Student: The target is a DivIVA domain-containing protein from Micromonosporaceae, or possibly one domain of it. Its sequence is: MAEAFMIALRGYDMAQVDALLQQADDALASGSETLRSTARRAIQDAQFRQRLRGYARYQVDQALRDRLQKLT

The starting design is an 84-residue minibinder: SSIFQRIFRGFEAGKEEVPYAFAEALGEVSPEKARELRALLERTRGMSREDRLAEIEAFIDEVVDGMSDEEFDRFRARFRELYQ

Folding the sequences together gives this model.
């Protein structure tokens, strides 16, 4: 299920966000604690490049917080 | 939010006033980068709309990535004044 982020004037790089969310969702679907731990750390350490047109930062931040909750 | 959708549509359509407003607003943060953007706009006049847009957007993306939140807020506020 794809997230529907708004495009904002200055937002997070879409490809980087998409990749991290995919990693988190794959970890959740797997049941693997190793994959879950790796995904948690990736979210905690995430730094996205910012683009003139990118995903609205507040929406991405919320989506990542939601994934972190599910991964813990 | 709706004003930014209109801006993005104008930019994609090649409306000349949009990238020049970007250059003027960029002057609030970096006069040097503003001059560079104006020069880019001049030297790309003969390019296809698609190629020119890609050049301009790549330049602005690099500049925006390097801005602090405070710098971007000044840039955005100035751009909003000019575009309206």
């Amino acid at each position: 299920m794809a997230e529907a982020f708004m495009i904002a004037l200055r937002g997070y790089d879409m490809a980087q966000v998409d990749a991290l969310l995919q990693q988190a969702d794959d970890a959740l679907a797997s049941g693997s604690e190793t994959l879950r731990s790796t995904a948690r750390r990736a979210i905690q350490d995430a730094q996205f490049r910012q683009r003139l047109r990118g995903y609205a930062r507040y929406q991405v931040d919320q989506a990542l917080r939601d994934r972190l909750q599910k991964l813990t | 939010s709706s004003i930014f959708q209109r801006i993005f549509r104008g930019f994609e359509a090649g409306k000349e006033e949009v990238p020049y407003a970007f250059a003027e607003a960029l002057g609030e943060v970096s006069p040097e980068k503003a001059r560079e953007l104006r020069a880019l706009l001049e030297r790309t006049r003969g390019m296809s709309r698609e190629d020119r847009l890609a050049e301009i957007e790549a330049f602005i993306d690099e500049v925006v990535d390097g801005m602090s939140d405070e710098e971007f807020d000044r840039f955005r506020a100035r751009f909003r004044e000019l575009y309206q």

What is the site like?

Tutor: It is mostly strands and loops, where the target's hydrophobic L9 and L52 lie among the arginines R10, R49, R51, R53 and R57. All structures and binding effects here are computed rather than measured.

Student: Can you tell me whether F22M in the binder improves or worsens binding?

Tutor: Neither; it is predicted to be neutral, so the start remains our baseline, the best design so far. F22 in helix 2 rests against target L52, while methionine only grazes it, suggesting some tolerance here.

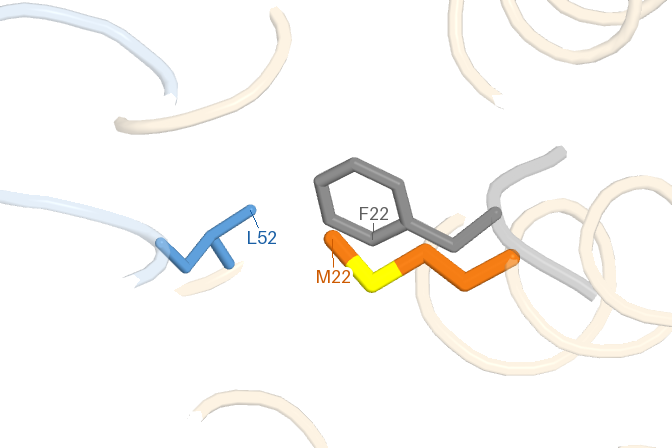
F22M beside target L52, with the old side chain gray, the new one orange and the target's residues blue. These views use one predicted model apiece and draw its polar contacts as dashes; the text follows the consensus of the predictions, so the two can differ.

Student: Could S68T cost the binder some of its grip?

Tutor: No, the modelled grip stays as before, and so does the baseline. Serine and threonine both just brush target R10 from this loop, so the extra methyl group seems to add little.

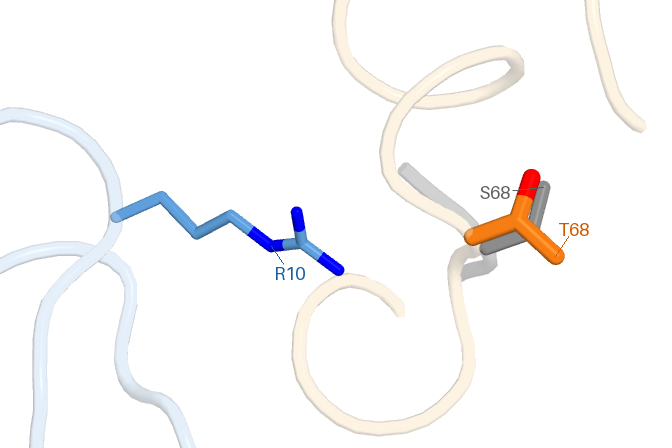
S68T beside target R10.

Student: Suppose I introduce F8L and Y83L. What happens to binding?

Tutor: Predicted binding decreases sharply, and neither is kept. F8 in helix 1 lies against target L9 and R53, while the binder's loop residue Y83 has no lasting target contact. The variant cannot be placed reliably on the target, and either mutation could be responsible.

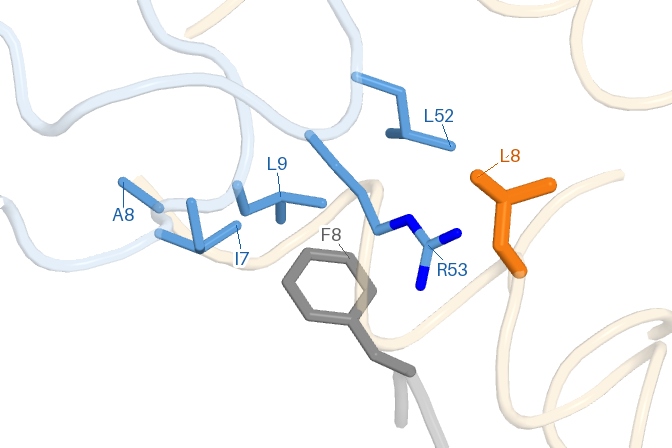
F8L, with the variant laid onto the baseline pose, near target I7, A8, L9, L52 and R53.

Student: Is the F4E variant a weaker or stronger partner?

Tutor: Much stronger, the prediction says, and it becomes the baseline. F4 in helix 1 simply leans on target L9; glutamate touches both A8 and L9 and hydrogen-bonds to the L9 backbone. Binder Q5 also gains a hydrogen bond to the backbone of target I7, while binder F8 reaches I7 and F22 reaches L9. A carboxylate can accept a bond from an exposed strand backbone, which phenylalanine cannot, and that may settle the helix.

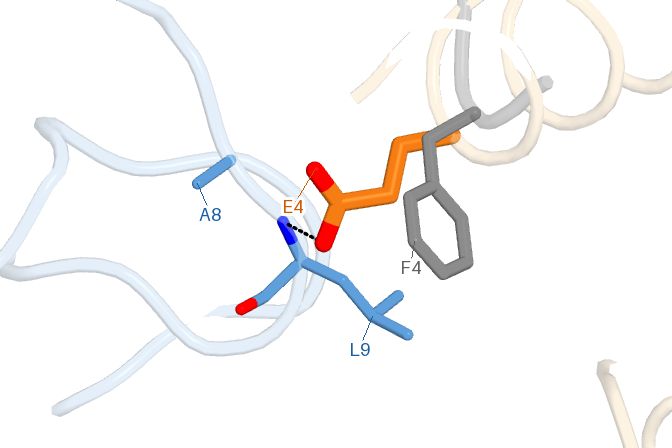
F4E beside target A8 and L9.

Student: What happens to binding in the variant with F8L and R80F?

Tutor: It is predicted to go up, and both join the baseline. Leucine keeps the phenylalanine's contacts with target I7, A8 and L9 but trades R53 for L52, plausibly a better hydrophobic match. Binder position 80, in helix 5, has no steady target contact either way. Neither mutation can take sole credit, but L8 is evidently tolerated in this background.

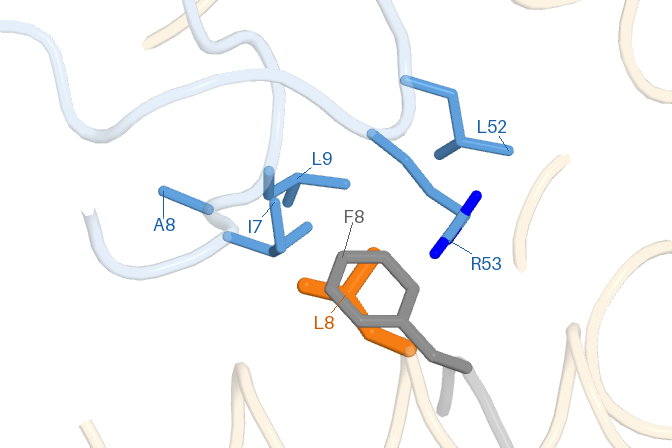
F8L among target I7, A8, L9, L52 and R53.

Student: Do M67E and F72M together improve or worsen binding?

Tutor: They worsen predicted binding greatly, so both are dropped. Binder loop position 67 retains its backbone hydrogen bond to target R10. In helix 5, F72 covers target L9 and R10, whereas methionine reaches only R10. Losing that cover may hurt, though so may the new charge at 67.

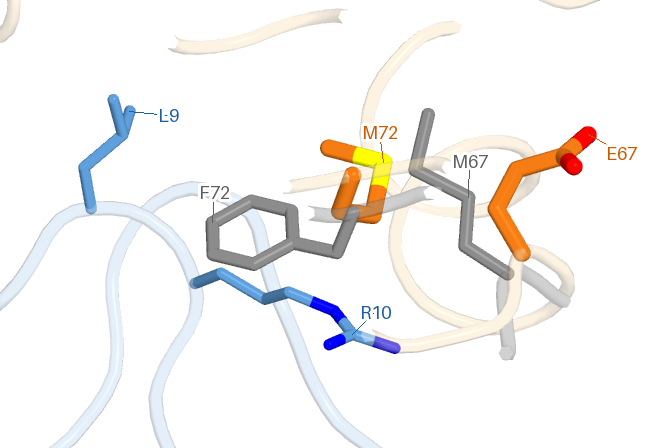
M67E and F72M near target L9 and R10.

Student: Could L8D loosen the binder's grip?

Tutor: Yes, the computed grip loosens severely, and L8 stays. Aspartate forms a salt bridge with target R53 but gives up packing against I7, A8, L9 and L52. Binder F80 picks up L9, yet Q5 loses its bond to I7, F11 its contact with L52, and V64 its bond to R10. A salt bridge seems poor compensation for hydrophobic packing here.

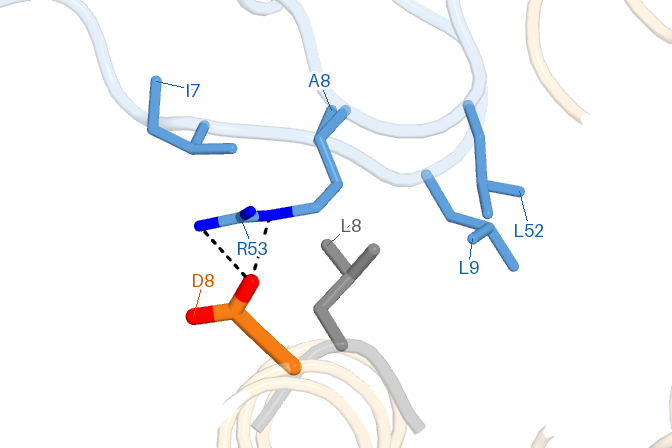
L8D among target I7, A8, L9, L52 and R53.

Student: If I introduce D69P, what happens to binding?

Tutor: It is expected to decrease steeply, so D69 stays. This helix 5 aspartate pairs with target R10, which proline hardly reaches. Proline removes the charge and may also disturb the local backbone.

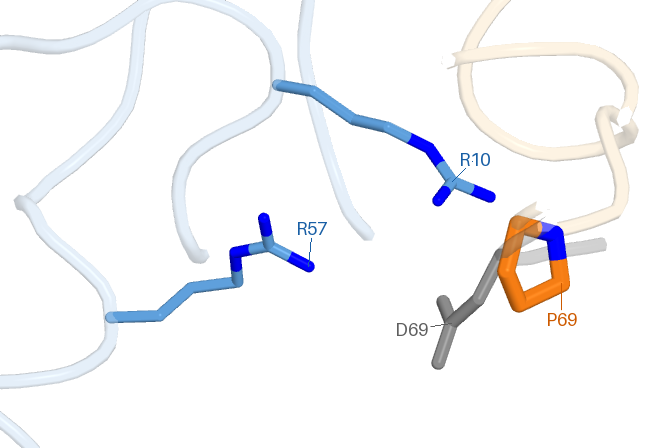
D69P near target R10 and R57.

Student: Is the variant with E12N and D65I a weaker or stronger partner?

Tutor: Far weaker, by prediction, and the baseline stands. E12 in helix 1 forms a salt bridge with target R53; D65 in helix 4 forms one with R49 and hydrogen-bonds to the Q50 backbone. The variant has no dependable bound arrangement. Removing two acids facing arginines is a likely cause, though their shares cannot be separated.

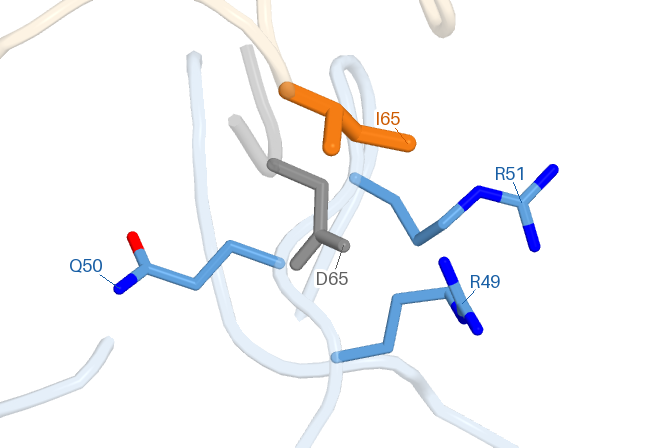
D65I near target R49, Q50 and R51.

Student: What happens to binding in the V63A variant?

Tutor: It goes down in the model, so V63 stays. Neither residue at this helix 4 position touches the target consistently, so the contacts don't explain the loss.

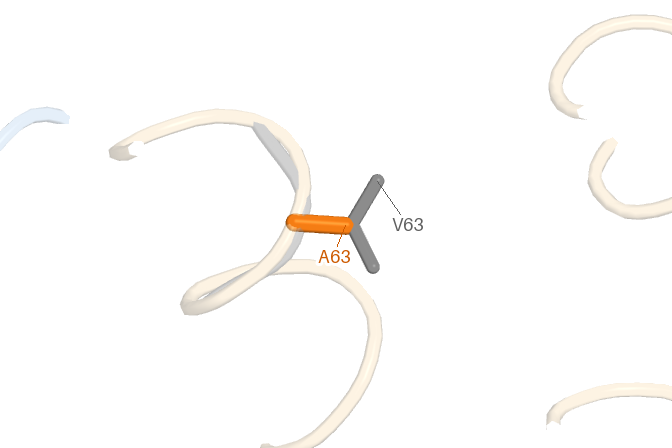
V63A, with no target residue close enough to be drawn.

Student: Can you tell me whether E4Q with L8F improves or worsens binding?

Tutor: The pair worsens predicted binding and is set aside. Glutamine keeps the hydrogen bond to target L9 but loses A8, and phenylalanine trades target L52 back for R53. Binder F80 gains L9, while Q5 loses its bond to I7 and F11 leaves L52. This fits a preference for E4 and L8 without isolating either.

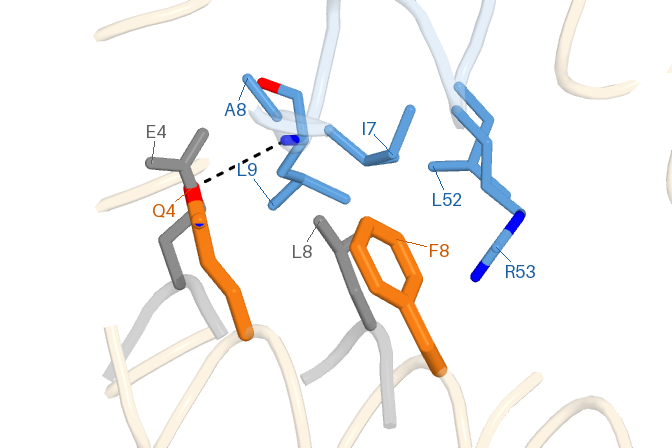
E4Q and L8F among target I7, A8, L9, L52 and R53.

Student: Could E4A with I60E cost the binder some grip?

Tutor: Yes, the predicted grip loosens drastically, and neither carries forward. In the baseline, E4 bonds to the backbone of target L9, and I60 in helix 4 sits against target L52. The variant finds no convincing placement. Alanine's side chain cannot make that bond, and glutamate brings charge to a greasy contact, so either could be at fault.

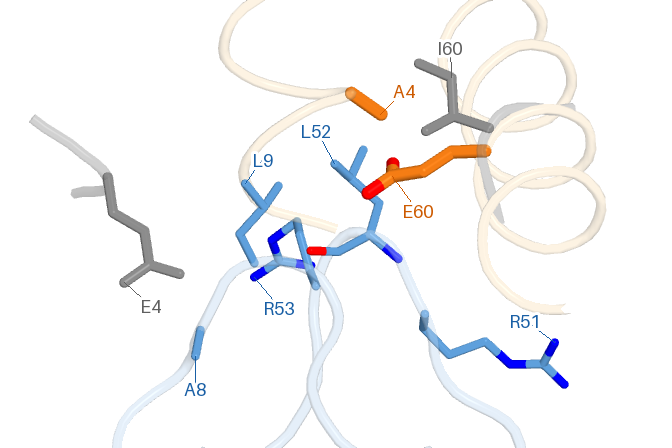
E4A and I60E, laid onto the baseline pose, near target A8, L9, R51, L52 and R53.

Student: Say I introduce D65E. What happens to binding?

Tutor: Computed binding decreases a great deal, so D65 stays. Glutamate preserves the packing and salt bridge with target R49, but the hydrogen bond to the Q50 backbone disappears, and binder V64 loses target R51. With charge unchanged, the extra length is the probable problem.

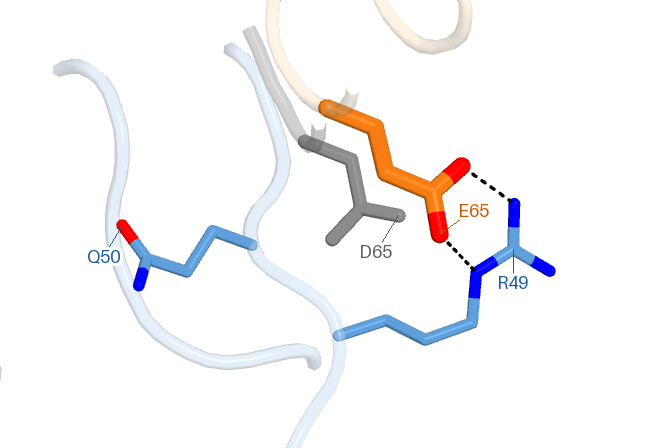
D65E beside target R49 and Q50.

Student: Is the P31R variant a weaker or stronger partner?

Tutor: Apparently neither, going by the prediction, and the baseline is unchanged. Neither proline nor arginine engages the target from this spot in helix 3.

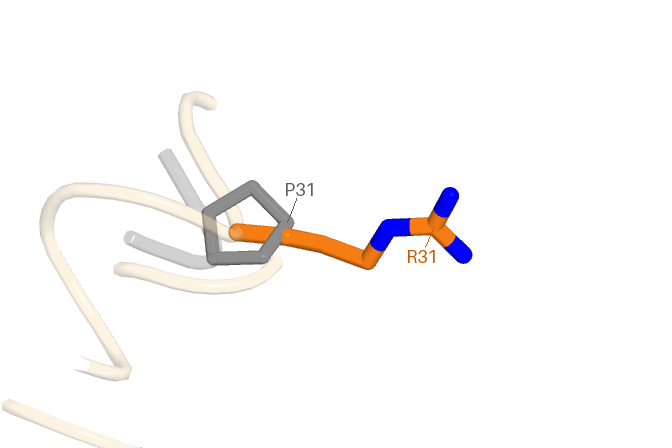
P31R, with no target residue near enough to be shown.

Student: What happens to binding in the V64D variant?

Tutor: It is predicted to go far down, so V64 stays. This helix 4 valine nestles against target R10 and R51, and its backbone hydrogen-bonds to R10. With aspartate, no trustworthy complex emerges. Arginines have hydrocarbon stems as well as charged tips, and this position probably needs to pack against the stems.

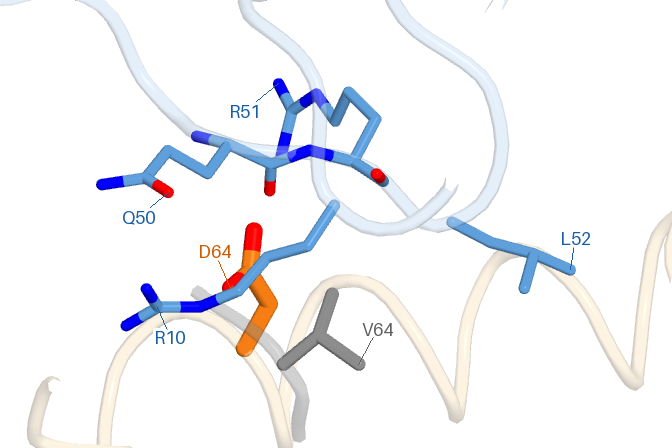
V64D, laid onto the baseline pose, near target R10, Q50, R51 and L52.

Student: Does I60L improve or worsen binding?

Tutor: It improves predicted binding and enters the baseline. Both isomers contact target L52 from helix 4, but now binder V64 reaches L52 too. Leucine's different branching may allow a closer fit.

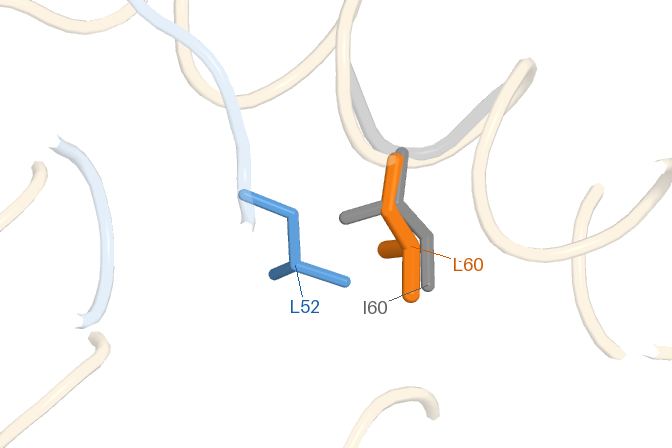
I60L beside target L52.

Student: Which design is best overall?

Tutor: The one carrying F4E, F8L, I60L and R80F, which has a confidently modelled interface and is predicted to bind far better than the start: SSIEQRILRGFEAGKEEVPYAFAEALGEVSPEKARELRALLERTRGMSREDRLAEIEAFLDEVVDGMSDEEFDRFRARFFELYQ

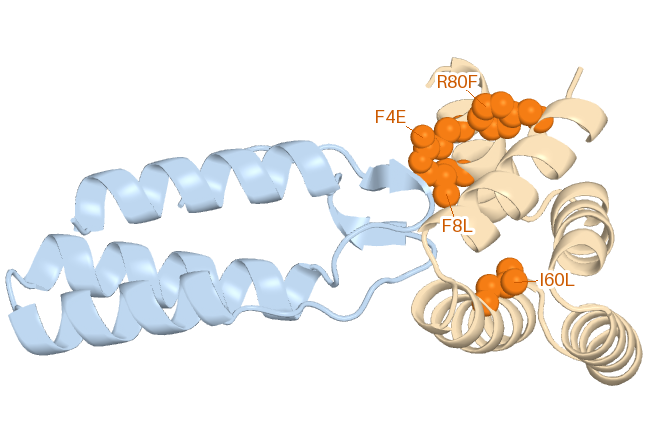
The final complex, with the target pale blue, the binder pale orange and side chains that differ from the start as orange spheres.

Student: So what does this target want from a binder?

Tutor: The predictions favor hydrophobic cover for target L9 and L52, supplied by binder L8, F11, F22, L60, V64, F72 and F79. They favor hydrogen bonds to the target's backbone, from binder E4 to L9, Q5 to I7, D61 to L52 and D65 to Q50. Around these, binder acids meet target arginines: E12 and E57 pair with R53, E62 and D65 with R49, and D69 with R10 and R57.

They argue against aspartate at binder positions 8 and 64, proline at 69, lengthening D65 and shrinking V63. Even on this arginine-rich site, acids seem to help only where they fit the geometry and leave the hydrophobic packing intact.